Reshaping a nanobody against a Streptomyces Ig-like domain

The target is a bacterial Ig-like domain-containing protein from Streptomyces, possibly just one domain of it. The binding site runs across several beta strands and their adjoining loops.

Target sequence: MATASITVKANHTSVKARESVTLAGHAKDAKTGTKLVLQHMHNGKWTTLHANTTVKKGGVFKLTEKLRTKGTEHLRVSTSDGKTHSPTVTVKVH

Starting nanobody: EVQLVESGGGLVQAGGSLRLSCVASGISSLGFIMAWYRQPPGNERDWVATIADSVTNYADSVKGRFTVSRDNAKNTLYLQMNSLEPEDTATYYCWDFMRDIWGQGTLVTVSS

Predicted structure:
């Protein structure tokens, strides 16, 4: 069964540089164990970051990322095959 | 202190319906992701349904019979259970995923 949608929310929408943000969400119809990756917008393109997680029973997931570069980060969670992505989460890094 | 309290369980005949409620106290809103689990007698706690904001997902065994919903104004999560079967007998728990908080459970017994 393919992942139908991914929803996600950050625990903070504003952090200091080098502080962590936790993204938690739900992957509808994803099998337990499905790998999800964190992506960010870089130069108009989505780039996969090292952070990843797996979908737990019930479709839920959590991941944590330290945001090092000041500015506005545009983040999303994606299936590793790239077929399904969450909406963009925006985190201000100051 | 944040607490979740389930209610609405009881004894019901097969084919019947129940609505479970889970009321959150000590917080201003339900978590973004809430879930129902159940623990049948002598078995492990098993996933029933998840609601993330308005997006829902169900275990195959309950699809089409159970509906999860939320009323954010009342800080209440609901589980509408229709066409109940004896194998639905369990203690039902609500779960706030991000806070990792469980309720105490409400017992549902479905007689044949």
């Amino acid at each position: 069964m393919a992942t139908a949608s991914i929803t996600v929310k950050a625990n903070h929408t504003s952090v200091k540089a080098r502080e962590s943000v936790t993204l938690a969400g739900h992957a509808k119809d994803a099998k337990t164990g499905t790998k999800l990756v964190l992506q960010h917008m870089h130069n108009g393109k989505w780039t996969t970051l090292h952070a990843n997680t797996t979908v737990k029973k019930g479709g839920v997931f959590k991941l944590t990322e330290k945001l090092r570069t000041k500015g506005t980060e545009h983040l999303r969670v994606s299936t590793s095959d790239g077929k399904t992505h969450s909406p963009t989460v925006t985190v201000k890094v100051h | 202190e944040v607490q979740l309290v389930e209610s609405g369980g009881g004894l019901v005949q097969a084919g019947g319906s129940l609505r479970l409620s889970c009321v959150a106290s000590g917080i201003s809103s339900l978590g973004f992701i809430m879930a129902w689990y159940r623990q049948p007698p002598g078995n492990e706690r098993d996933w029933v349904a998840t609601i993330a904001d308005s997006v829902t997902n169900y275990a195959d065994s309950v699809k089409g019979r159970f509906t999860v919903s939320r009323d954010n104004a009342k800080n209440t999560l609901y589980l509408q259970m229709n066409s109940l079967e004896p194998e639905d007998t369990a203690t039902y728990y609500c779960w706030d995923f991000m806070r990792d908080i469980w309720g105490q459970g409400t017992l549902v017994t479905v007689s044949s």

Numbering is sequential along each chain, rather than by an antibody scheme. All structures and outcomes here are computed, so experiments might tell a different story.

In the nanobody's first binding loop, CDR1, Phe32 rests on target Val8 and Lys9, and Ile33 on target Gly25. In CDR2, Thr50, Ala52 and Asn57 gather around target His26, while Val55 and Thr56 meet target Lys28. In CDR3, Phe97 covers target Val60, Phe61 and Lys62, and Met98 touches target Ala24. Each round applies script-chosen swaps to the current lead, initially this nanobody, and is judged against it.

True or false: Phe32Tyr, Ala52Gly, Val55Thr and Asn57Ile together favor binding. False; predicted binding is far weaker. The swaps alter CDR1's contact with target Val8 and Lys9 and CDR2's with target His26 and Lys28. No reliable complex emerges, so contacts cannot identify a culprit.

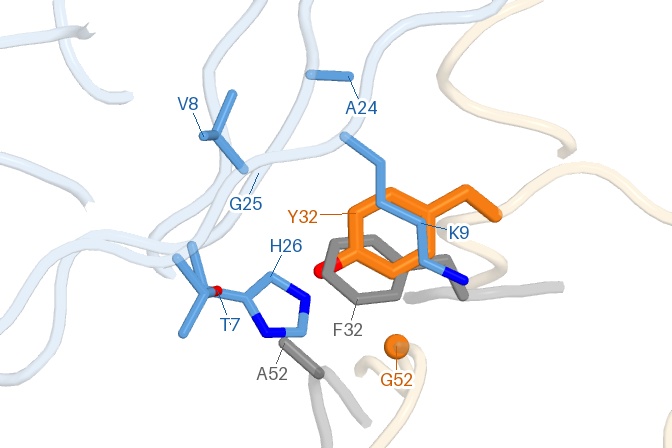
Phe32Tyr and Ala52Gly near target Val8, Lys9 and His26, with old side chains gray, new ones orange and target residues blue. In every panel, a dashed line is a polar contact in that particular model; the description keeps to bonds found in a majority of the models.

Do Ile33Asn, Asn57Asp, Phe97Ile and Met98Glu leave binding unchanged? No, computed binding falls sharply, and the nanobody's placement becomes uncertain. Putting polar groups where nonpolar side chains covered target Ala24 and Gly25 may be part of the cost.

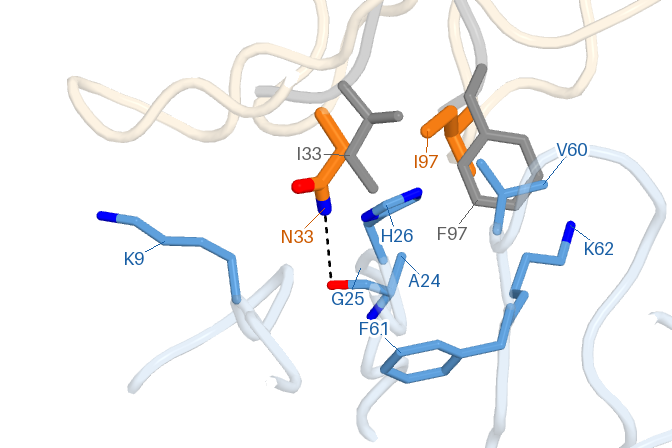
Phe97Ile and Ile33Asn near target Gly25, Val60 and Phe61.

After Phe32Tyr, Asn57Thr and Phe97Tyr, does binding go down? Yes, it is predicted to. All three positions keep their partners, and Tyr32 adds a hydrogen bond to target Thr7. The contacts do not explain the loss, though partly burying new hydroxyls could be costly.

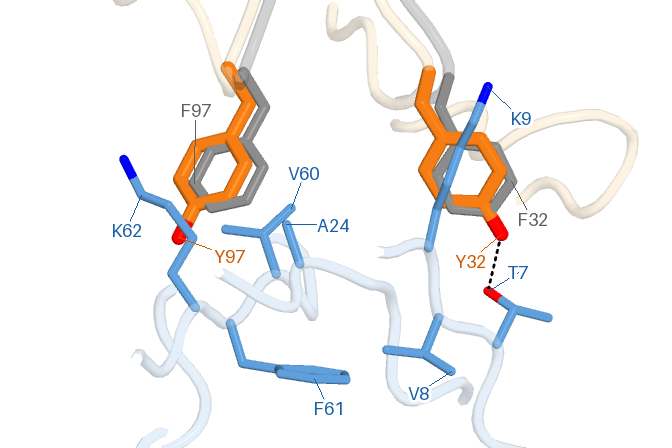
Phe97Tyr and Phe32Tyr beside target Thr7, Lys9 and Val60.

Where does Val55Leu belong: stronger binder, weaker binder or no change? Weaker, by prediction. The longer CDR2 side chain keeps target Lys28 and also reaches target Thr7, so extra contact alone does not ensure a gain.

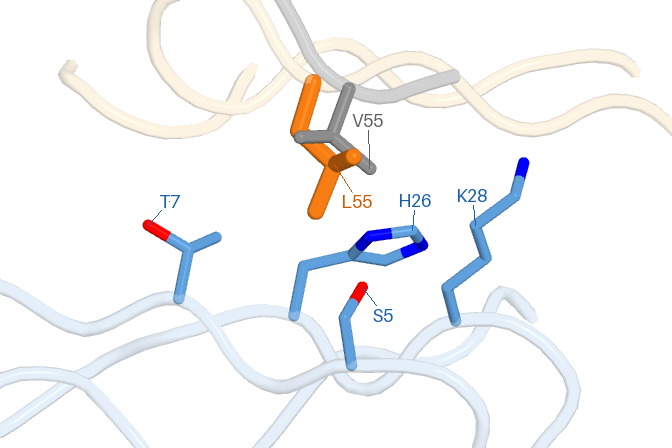
Val55Leu beside target Thr7 and Lys28.

Might Ala52Gln make this a weaker binder? Yes, as modelled. Alanine lay against target His26; glutamine hydrogen-bonds to that residue's backbone and to target Thr7. However, Thr50 loses its bond to target Gly58, Phe32 leaves target Val8, and Val55 leaves target Lys28. Accommodating glutamine here may cost more than it returns.

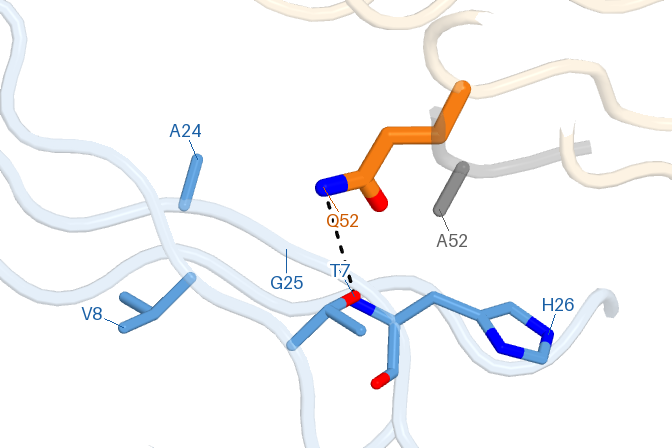
Ala52Gln among target Thr7, Gly25 and His26.

Does a variant with Thr50Ile, Thr56Glu, Phe97Gly and Met98Phe bind less well? Yes, it is expected to. Phe98 extends beyond target Ala24 to Lys9, Ala10 and Asn11. But Ile50 lacks the hydroxyl for bonding to the backbone of target Gly58, and Gly97 gives up nearly all the old ring's contacts, losses that plausibly dominate.

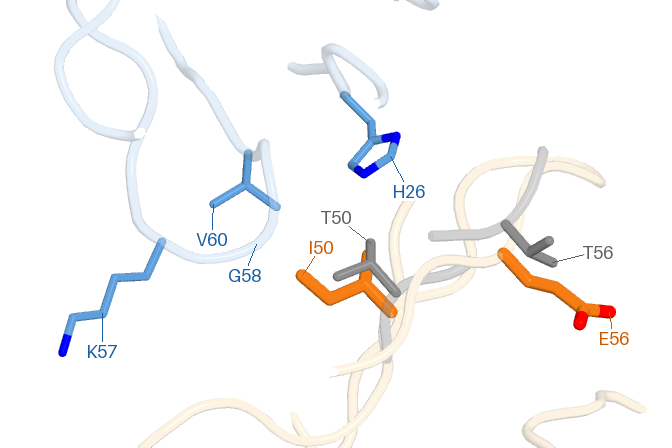
Thr50Ile and Thr56Glu with target His26, Gly58 and Val60.

True or false: Phe32Leu, Thr50Ser, Thr56Ile and Trp95Asp favor binding. False; they lower predicted binding. The nanobody shifts, Leu32 keeps target Lys9 but loses Val8, and Ser50 only grazes target Gly58. Position 56 loses its backbone bond to target Lys28, and position 95 its faint touch on target Val60.

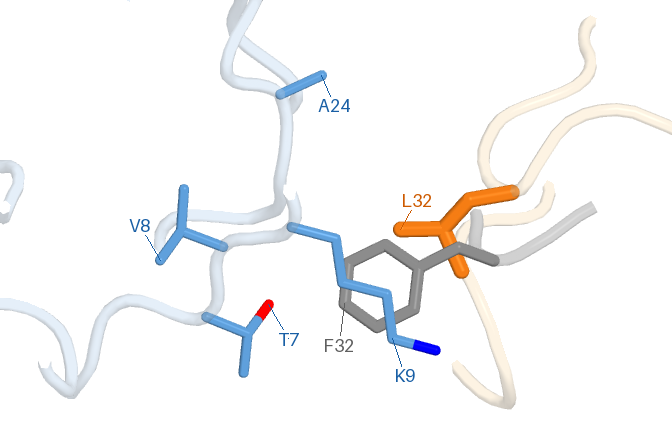
Phe32Leu beside target Val8 and Lys9.

Is binding unchanged by Phe32Leu, Thr50Asp and Phe97Tyr? No, it drops steeply in the prediction, with no dependable arrangement to inspect. A charged aspartate may fit poorly where threonine nestled against target His26 and Gly58, but its effect is not isolated.

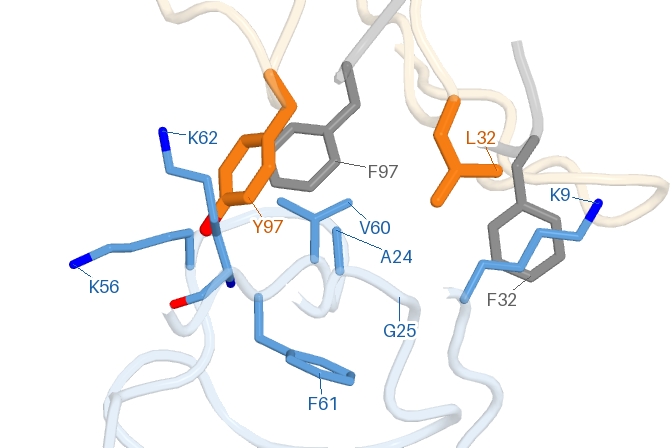
Phe97Tyr and Phe32Leu near target Lys9, Val60 and Lys62.

Does binding fall after Phe32Asp? Yes, computed binding falls a long way. Aspartate forms a salt bridge with target Lys9 but loses target Val8. An exposed charge pair, competing with water, seems a poor substitute for a broad nonpolar ring.

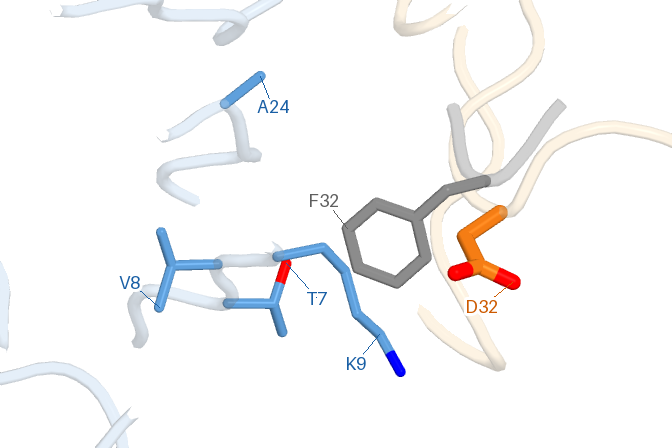
Phe32Asp beside target Val8 and Lys9.

Is the Asn57Ser variant stronger, weaker or the same? Stronger, by prediction, and it becomes the current lead. Asparagine simply rested against target His26, whereas serine hydrogen-bonds to it. The shorter CDR2 side chain probably puts its hydroxyl at a comfortable distance from the histidine.

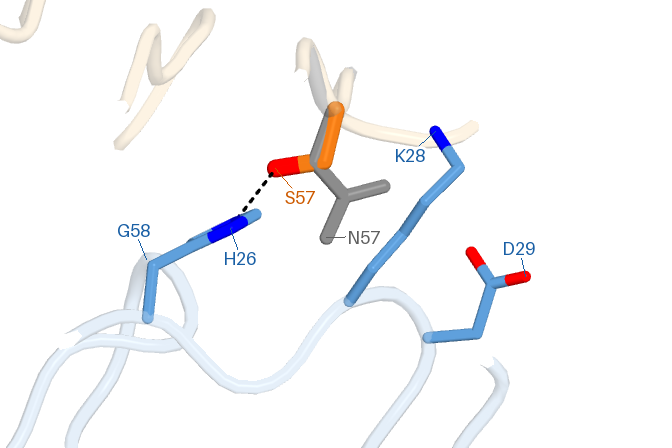
Asn57Ser near target His26, Lys28 and Gly58.

Would Ser28Asp, Ile33Asn, Phe97Ile and Met98Glu weaken the binder? Yes, greatly, in a prediction that yields no trustworthy complex. Binder Ser28 had no stable contact. The other three swaps also appeared in round two, which points toward lost nonpolar cover over target Ala24, Gly25 and Val60.

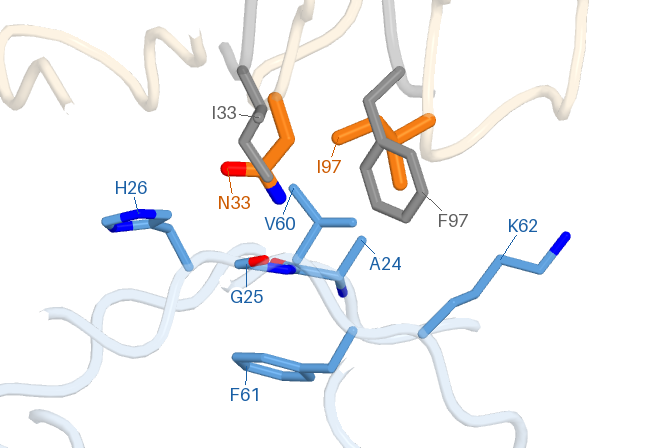
Ile33Asn and Phe97Ile near target Ala24, Gly25 and Val60.

Does the Phe32Tyr, Ile33Ser, Thr50Ser and Ser57Arg variant bind less well than the current lead? Yes, far less well as modelled, and its position is unresolved. Bulky arginine replaces the serine bonded to target His26 while two other contact residues shrink, and any of these changes could contribute.

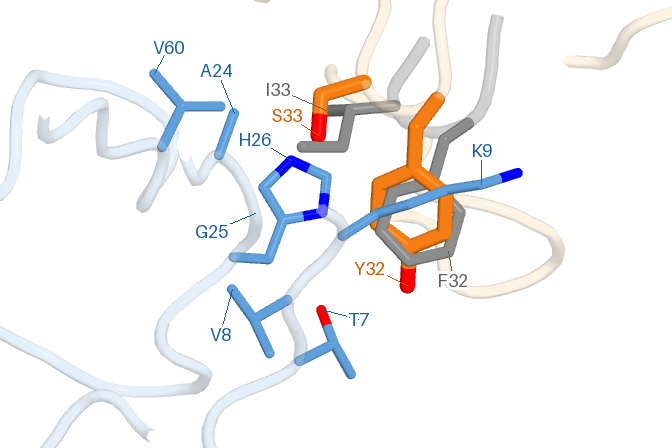
Phe32Tyr and Ile33Ser near target Val8, Lys9 and Gly25.

True or false: Ala52Gln, Val55Leu and Met98Phe favor binding. False; expected binding is much weaker. Gln52 again bonds to target Thr7 and His26, Leu55 adds contact with both, and Phe98 reaches beyond target Ala24 to Asn11 and Thr22. These contacts offer no clear reason for the drop.

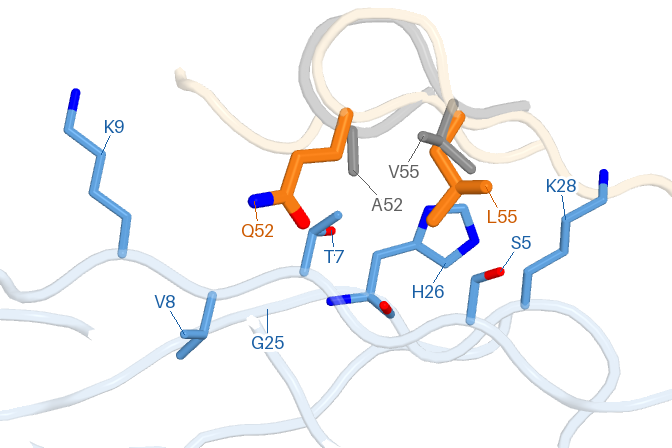
Val55Leu and Ala52Gln beside target Thr7, His26 and Lys28.

Do Phe32Met, Ile33Tyr, Thr50His and Phe97Gln leave binding as it was? No, predicted binding plunges, with no convincing fit. Likely contributors include removing the rings on target Lys9 and Val60 and crowding larger side chains against target Gly25 and His26.

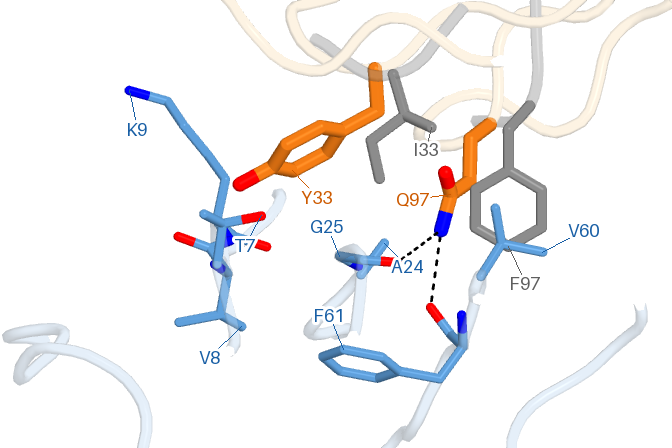
Phe97Gln and Ile33Tyr near target Gly25, Val60 and Phe61.

After Ile33Pro, Val55Leu and Met98Phe, does binding go down? No, computed binding rises, and all three enter the current lead. Pro33 spreads from target Gly25 onto Ala24 and Val60, Leu55 adds target Thr7 and His26, and Phe98 adds target Asn11, Thr22 and Lys62. Nearby, Phe32 trades target Val8 for Ala10, Asn11 and Ala24. Round thirteen also had Leu55 and Phe98, so the difference lies in gaining proline, omitting Gln52, or both.

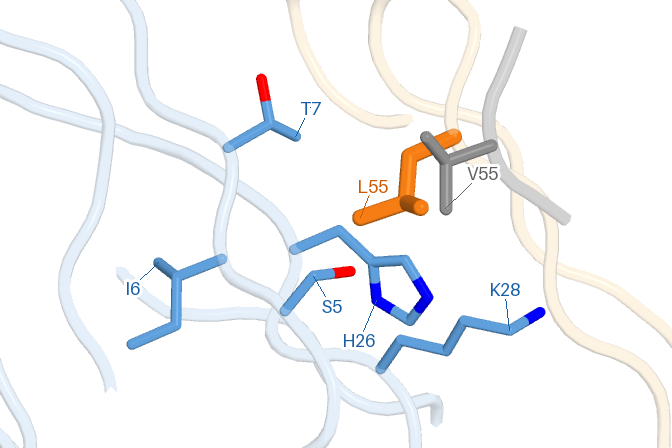
Val55Leu with target Thr7, His26 and Lys28.

Which bin fits Asp100Lys: stronger, weaker or unchanged? Weaker, according to the prediction. The CDR3 aspartate had no lasting contact, while lysine brings a positive charge near target Lys62, suggesting repulsion. Phe97 gains target Lys56, but Phe98 loses target Ala24, and packing on target His26 and Val60 thins.

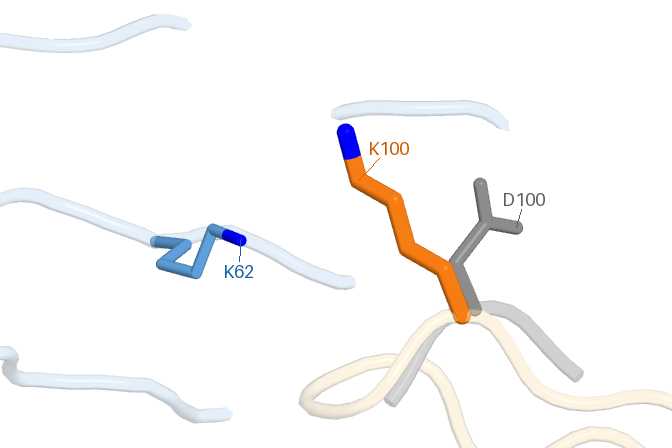
Asp100Lys near target Lys62.

Might Pro33Lys, Leu55Asp and Phe97Leu make a weaker binder? Yes, a far weaker one as modelled, with no reliable placement. Two nonpolar contacts become charged, and a long lysine seems ill suited to proline's spot against target Ala24, Gly25 and Val60.

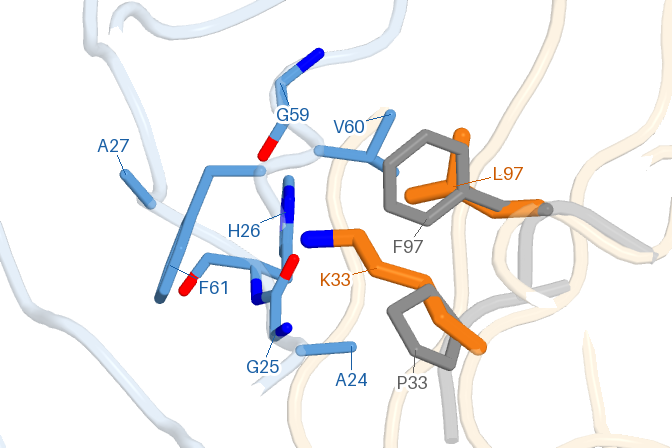
Pro33Lys and Phe97Leu, overlaid on the earlier design's pose, near target Ala24, Gly25 and Val60.

Does the Ala52Gln, Leu55Val, Arg99Asn and Asp100Lys variant bind less well? No, it is predicted to bind better, and all four swaps are kept. Where alanine only brushed the surface, Gln52 hydrogen-bonds to target Thr7 and the backbone of target Ala24 and His26. Val55 releases target His26 but keeps Thr7 and Lys28. Position 99 has no stable contact before or after, and Lys100 again sits near target Lys62. Framework Tyr37 loses its bond to target Lys57. Glutamine may fit better with Pro33 present, though no variant isolates that.

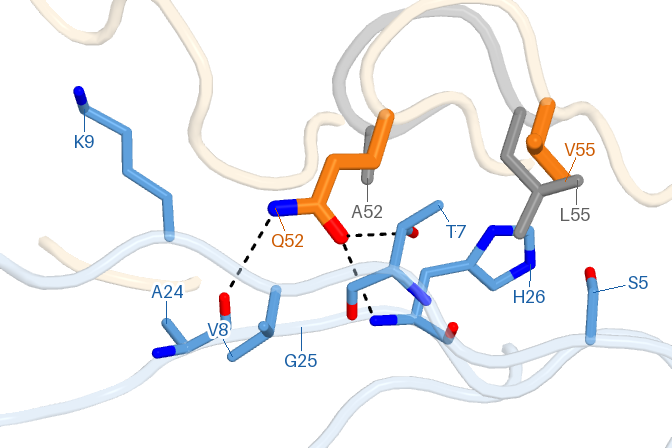
Leu55Val and Ala52Gln beside target Thr7, Ala24 and His26.

That design is the best overall, with predicted binding far stronger than at the start. It carries Ile33Pro, Ala52Gln, Asn57Ser, Met98Phe, Arg99Asn and Asp100Lys, with position 55 back to valine.

Final nanobody: EVQLVESGGGLVQAGGSLRLSCVASGISSLGFPMAWYRQPPGNERDWVATIQDSVTSYADSVKGRFTVSRDNAKNTLYLQMNSLEPEDTATYYCWDFFNKIWGQGTLVTVSS

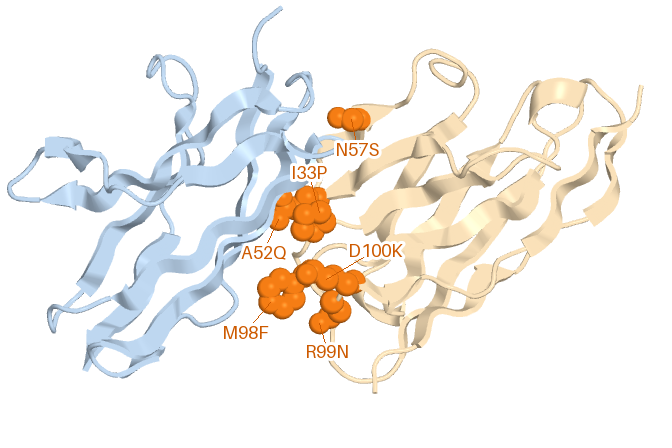
The final complex, with the target pale blue, the nanobody pale orange and side chains that differ from the start as orange spheres.

The predictions favor nonpolar cover across this target's strands: Phe32 over target Lys9 through Asn11, compact Pro33 against target Ala24, Gly25 and Val60, Phe97 along target Val60 through Lys62, and Phe98 by target Asn11 and Thr22. Framework Trp47 rests on target Lys57 and Gly58, and modestly sized Val55 meets target Lys28.

Around target His26, they favor well-placed hydrogen bonds: Ser57 to the histidine, Thr50 to the backbone of target Gly58, and Thr56's backbone to target Lys28. Only Asn57Ser improves a design as a lone swap. Gln52 depends on context, appearing in an improved design only alongside Pro33.

The predictions argue against replacing Phe32, Thr50 or Phe97, and against polar or charged side chains at binder position 33, although most of that evidence comes from combined swaps. Positive charge near target Lys62 is also best avoided: Lys100 survives in the best design, but on its own it weakens predicted binding.